Biochemist: The target is a nucleotide modification associated domain-containing protein from Caudoviricetes.

Target: MNDAQKHEKIIEEIHDMFIKKNADYGNSFEKSLDEWGLIVSAMRVQEKLDRVKTSLKHELKVKDESVEDSFLDIANYAIMTVMWLRKEKEKKEESMTYEEYEANLDKKATDERILWK

Starting minibinder: SEEELEKALEDLDKQYKEQYEIFLELLEGTEKFKKKSPEERREVRKEMREEFEESQEDHAEEIRESQ

In silico complex, binder last:
Amino acid sequence: MNDAQKHEKIIEEIHDMFIKKNADYGNSFEKSLDEWGLIVSAMRVQEKLDRVKTSLKHELKVKDESVEDSFLDIANYAIMTVMWLRKEKEKKEESMTYEEYEANLDKKATDERILWK
Amino acid sequence: SEEELEKALEDLDKQYKEQYEIFLELLEGTEKFKKKSPEERREVRKEMREEFEESQEDHAEEIRESQ
């Protein structure tokens, strides 16, 4: 199996993991992002990194699968964060009123003029 | 060994408290948090603390079980 095929296989595993977690617990990560914002993503990723750091620091009997699982979780959180960011952008564009849309155009035009000065 | 486990758990406690302080500062600087009422801000802080405490306990239990 070449590197591209190995990469694709891992992507499939992450997708299966996402499907399983979503079926078991619902999208609690998305709900937390909606409530708290992007900081939730940073916290979840940092927690997984801290598990890896601990295994490096203390020469504990850590299963190799535990480190791999941490990075798989990080990858899944990253994908889910991008999904959430795209949904937030769509919501903002869809919920814009005529007045709000006009205000954003004026602000953008003003900001661009400032940058060019 | 038992000594290595105890040291790892002590360092884990320090690590989680340090990370909590970092993320609390980040949270308090966000516009979404600043727009909340004082009571809402207290609740958000409590929820963040509880999440860190829960994560710390889960991590500590995983370490104990692996030994």

Structural biologist: Every structure and binding outcome here is a model's prediction, and none comes from an assay.

Biochemist: The first step mutates the binder with F23V, K32M, E47S and F52R. What happens?

Structural biologist: It scores far below the starting design, which remains the parent. The model cannot place this variant with confidence. In the parent, F23 on helix 1 lies against the target's I39, A42, M43 and Q46, and F52 on helix 3 also meets M43. Shrinking one and charging the other plausibly spoils this largely nonpolar patch, though the other mutations may contribute.

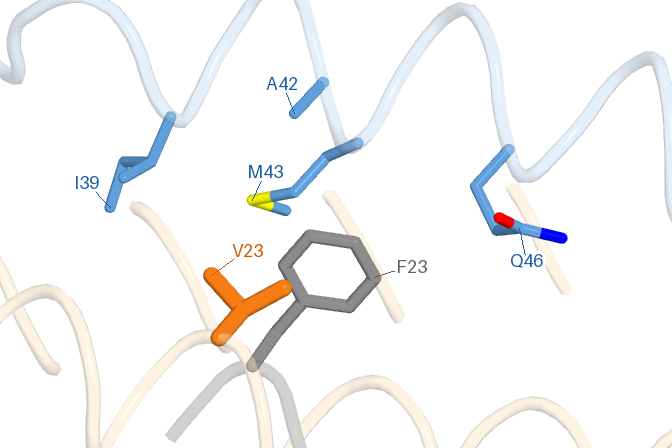
F23V beside target I39, A42, M43 and Q46, with the old side chain gray, the new one orange and target residues blue. Each close-up shows one of several predicted models, with close polar atoms joined by dashes; some don't hold up in repeat predictions, and the text doesn't count them.

Biochemist: What about A8G, E47A, M48W and Q67L?

Structural biologist: Predicted binding is reduced, again without a reliable pose. The parent's A8 rests against target H58 and L60, and its M48 against target W36 and M43. Glycine could loosen helix 1 and tryptophan could crowd the interface, but these effects cannot be separated.

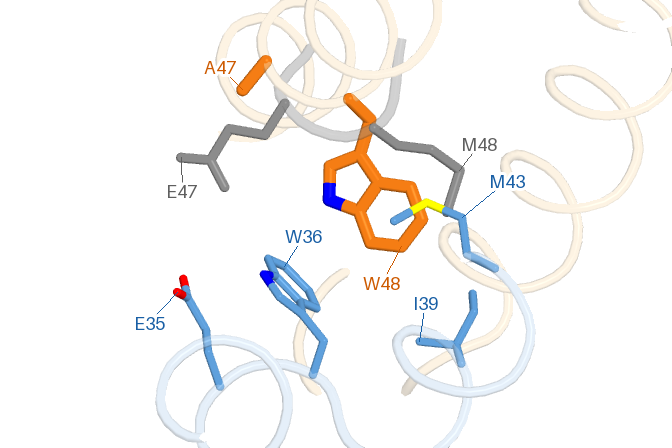
M48W and E47A with target E35, W36, I39 and M43.

Biochemist: And E47Q alone?

Structural biologist: Predicted affinity is essentially unchanged, so the parent stays. On binder helix 3, glutamine keeps the contact with target W36 and removes a negative charge near target E35. That repulsion apparently costs little.

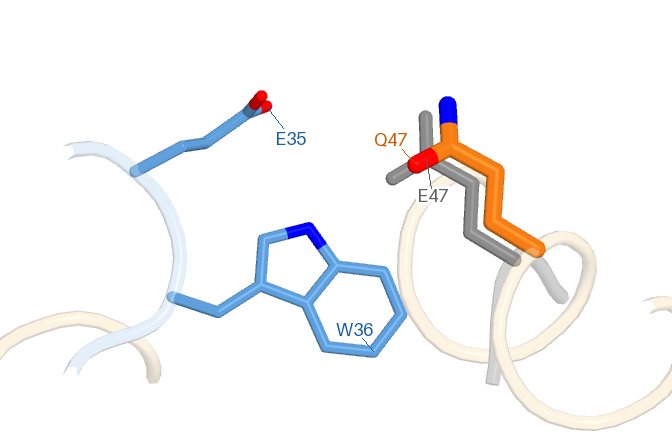
E47Q next to target E35 and W36.

Biochemist: How does F52L fare?

Structural biologist: It scores level with the parent and is not kept. Leucine still meets target M43 and also reaches target E47, suggesting that this position can do without an aromatic ring.

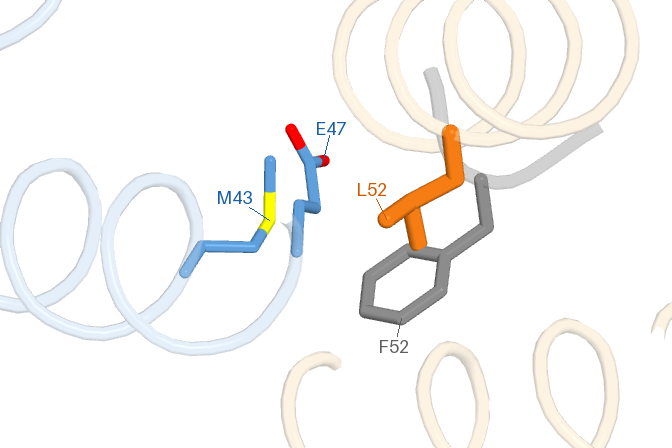
F52L with target M43 and E47.

Biochemist: Next come K14E, Q15M, S55D and S66A.

Structural biologist: This variant is predicted to bind better and becomes the parent. On helix 3, S55 hydrogen-bonds to target E47, whereas D55 forms a salt bridge with target R44, despite lying near E47's like charge. M15 keeps glutamine's contact with target D50, A66 gives up a hydrogen bond to the backbone of target K61, and position 14 makes no lasting contact either way. The binder's K32 and F33 also settle against target W36. The salt bridge may help, but no single mutation can take the credit.

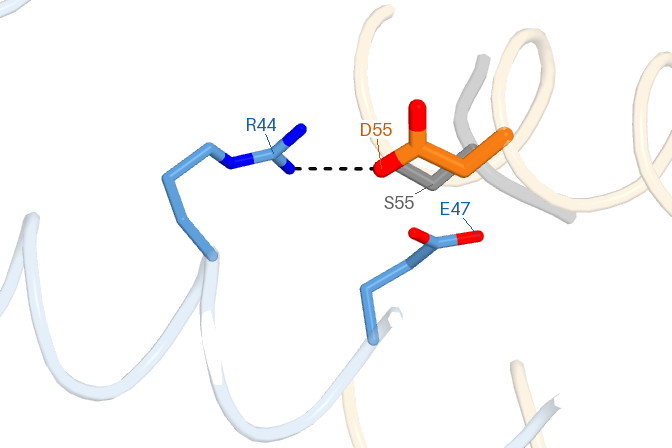
S55D with target R44 and E47.

Biochemist: What do L5F, E51Y, H59K and Q67E do?

Structural biologist: Predicted affinity is far lower, and the modelled pose is too uncertain to read. Tyrosine cannot make E51's salt bridge with target R44, and lysine at 59 would put a positive charge where histidine lies against target R51 and T54. Either could matter, as could the mutations near the binder's ends.

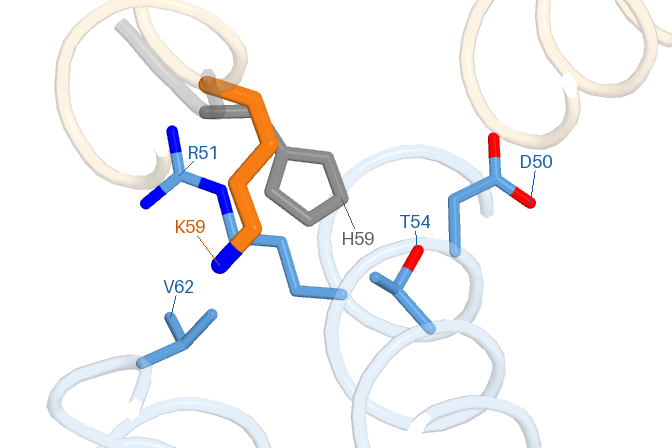
H59K among target D50, R51, T54 and V62.

Biochemist: And Q19D with M48L?

Structural biologist: Predicted binding is improved, and both are carried forward. The contacts don't explain why. On helix 1, D19 loses glutamine's contact with target Q46 and sits near the like charge of target D50, while L48 meets target M43 just as methionine does. Leucine's less flexible side chain might suit that spot, but neither mutation is tried alone.

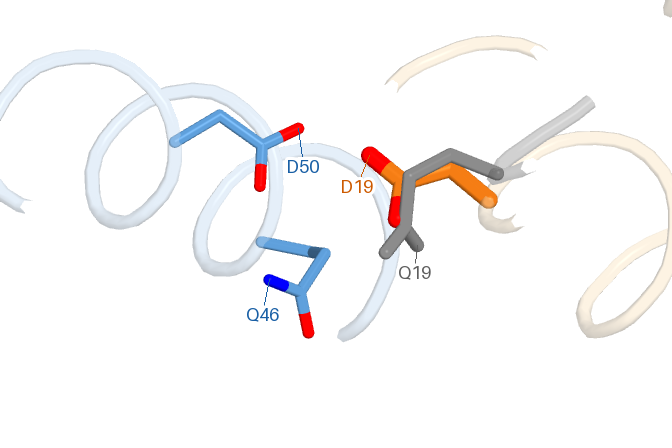
Q19D with target Q46 and D50.

Biochemist: What does Q67W give?

Structural biologist: It is about as likely to bind, by the model, and the parent stands. At the binder's C-terminus, glutamine only grazes target L60 and K61, and tryptophan only grazes K61. The large ring seems to find nowhere to bury itself.

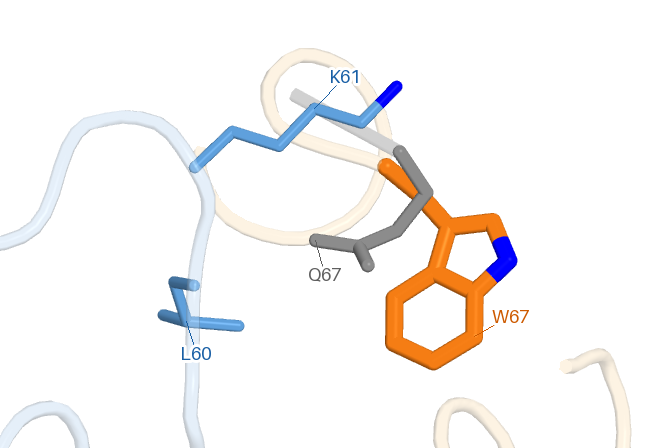
Q67W near target L60 and K61.

Biochemist: How about L26F?

Structural biologist: It scores below the parent. Both side chains reach from helix 1 to target I39, so the ring gains no new partner. Leucine may simply fit better, though the contacts show no clear cause.

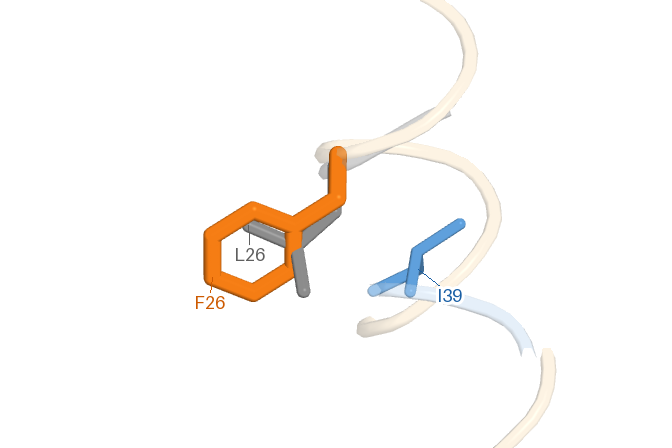
L26F against target I39.

Biochemist: And E51H?

Structural biologist: Predicted affinity is higher, making this the new parent. The binder's glutamate forms a salt bridge with target R44. Histidine gives that up, but lies against target M43 and hydrogen-bonds to target E47. Its ring offers both a flat face and a hydrogen-bond donor, which probably suits this boundary between nonpolar and acidic surface. It also removes a negative charge one helical turn from the binder's own D55.

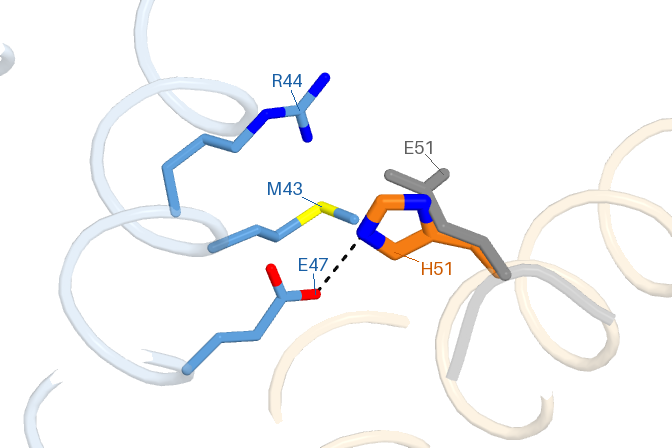
E51H with target M43, R44 and E47.

Biochemist: What follows from M15F, D19N, F23I and H51L?

Structural biologist: The variant is much less likely to bind, by the model, which finds no dependable arrangement for it. Leucine cannot make H51's hydrogen bond to target E47, and isoleucine probably covers less of the patch around target I39 and M43 than F23 does. Both are suspects, without clearing the mutations at 15 and 19 near target D50.

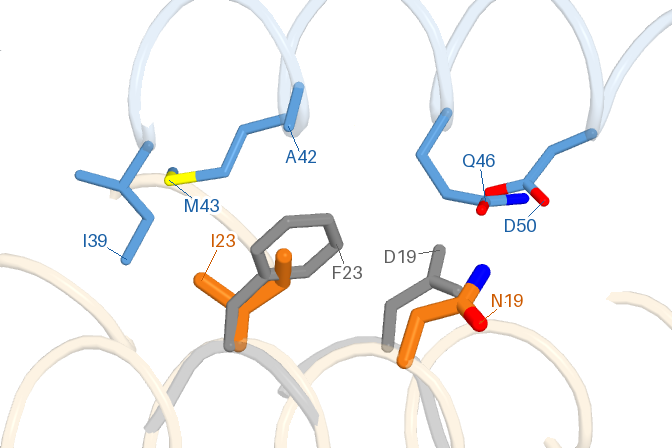
F23I and D19N, laid onto the parent's pose, with target I39, A42, M43, Q46 and D50.

Biochemist: Then K7L, D19R, F23M and A66M?

Structural biologist: It is predicted to bind far worse. R19 replaces the repulsion from target D50 with a salt bridge and touches target Q46, though it approaches the positive target K53. M23 keeps target M43 but loses I39, A42 and Q46, and the binder's L48 comes away from M43. L7 only skims target H58, and M66 loosens the contact with target V62. Losing F23's broad coverage is a plausible cause, though it is not isolated.

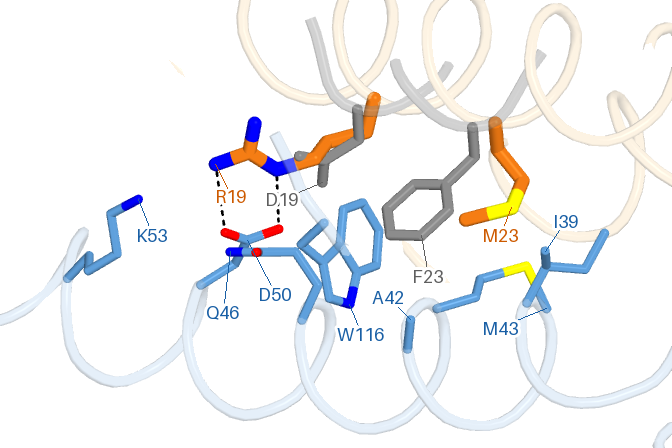
F23M and D19R with target I39, A42, M43, Q46, D50, K53 and W116.

Biochemist: What does M15H do by itself?

Structural biologist: Predicted binding is reduced. Histidine on helix 1 touches target D50 just as methionine does, and the binder's D11 even gains a salt bridge with target K57. The contacts leave the drop unexplained.

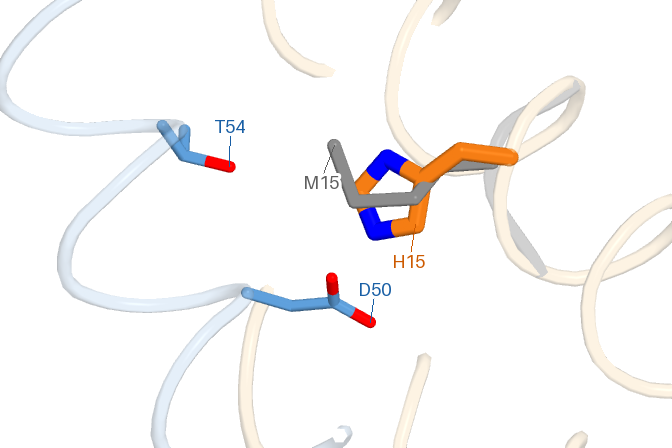
M15H with target D50 and T54, the parent laid onto the variant's pose.

Biochemist: And K7E with H59E?

Structural biologist: The pair scores below the parent. Position 7 stays at the fringe of target H58. E59 trades histidine's packing against target D50 and R51 for salt bridges with target K48 and R51, while the binder's D55 loses the bridge it now makes to R51. The acids may be competing for that arginine, although K7E could also contribute.

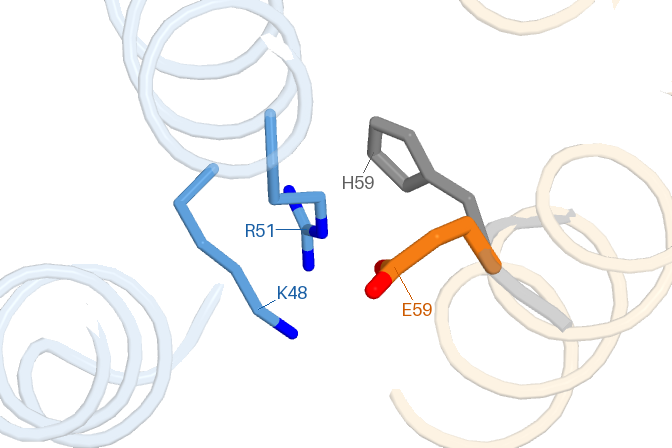
H59E with target K48 and R51, the parent laid onto the variant's pose.

Biochemist: How does Y16R turn out?

Structural biologist: Predicted affinity is lower. Tyrosine on helix 1 only brushes target D50 and R51, whereas arginine forms a salt bridge with D50. However, the binder's E4 leaves target L60, and its Q67 loses a hydrogen bond to the backbone of target K61. An exposed salt bridge may be worth too little to offset that, or tyrosine may help support the binder's fold.

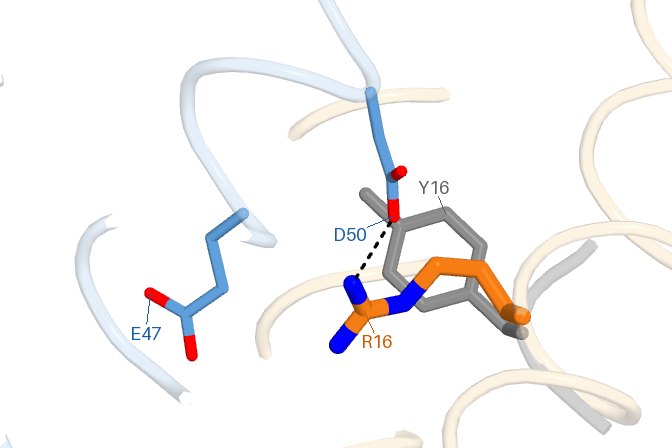
Y16R with target E47 and D50, the parent laid onto the variant's pose.

Biochemist: What about F52D?

Structural biologist: It is predicted to bind worse. Phenylalanine covers target M43, while aspartate holds no stable contact with the target. Since leucine is tolerated here in an earlier parent, the position appears to need a nonpolar side chain long enough to reach that methionine.

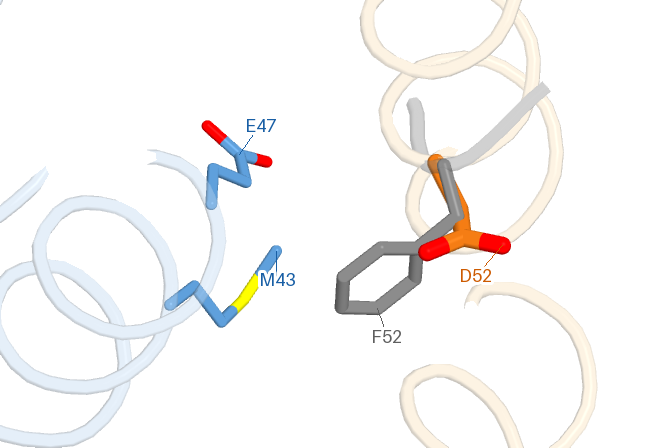
F52D with target M43 and E47.

Biochemist: And L27F?

Structural biologist: Predicted binding is about the same, so it is not adopted. Leucine on helix 1 touches target W36, and phenylalanine extends to target I39 and M43 as well. The extra reach may add little because other binder residues already cover both.

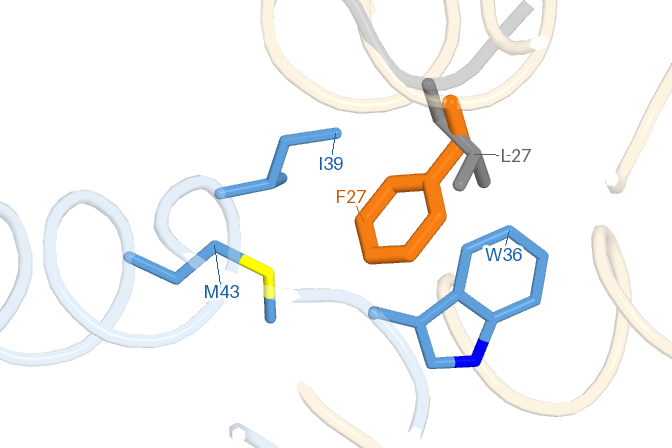
L27F with target W36, I39 and M43.

Biochemist: Which design comes out best overall?

Structural biologist: The parent established by E51H, which also carries K14E, Q15M, Q19D, M48L, S55D and S66A. It scores far above the starting design, and its interface is predicted with confidence.

Final design: SEEELEKALEDLDEMYKEDYEIFLELLEGTEKFKKKSPEERREVRKELREHFEEDQEDHAEEIREAQ

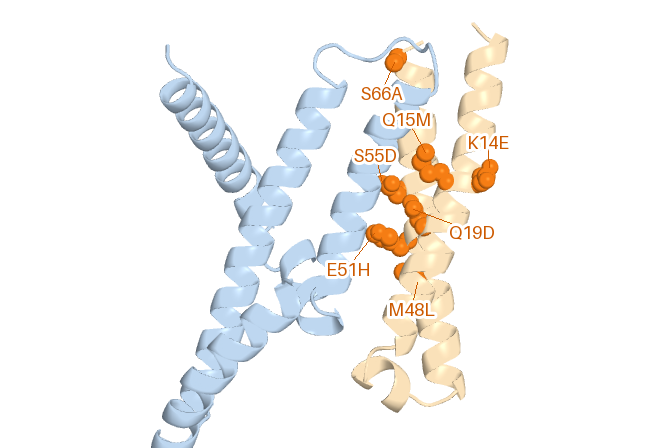
The whole final complex, with the target pale blue, the binder pale orange and side chains that differ from the start as orange spheres.

Biochemist: So what does this target want from a binder?

Structural biologist: The predictions favor nonpolar cover over the target's W36, I39, A42 and M43. The binder's F23 is central, with L26 on I39, L27 and V44 on W36, and L48 and F52 on M43. Position 52 accepts phenylalanine or leucine, and position 27 does too, but 26 prefers leucine.

Beside that patch, they favor histidine at binder position 51, touching target M43 and hydrogen-bonding to target E47. The binder's D55 and E62 pair with target R51, while its H59 and M15 lie against target D50. Farther along, the binder's E4 and D11 hydrogen-bond to target H58, and its Q67 meets target L60 and K61, though tryptophan does as well at 67.

The predictions argue against aspartate at 52, arginine at 16 and histidine at 15. Replacing F23 or H59 also looks risky, although those mutations only appear in combinations. Extra bulk and extra salt bridges are no dependable route to higher predicted affinity: every variant that newly bridges target D50 scores below its parent, while the one single mutation that improves predicted binding gives up a salt bridge for packing and a hydrogen bond.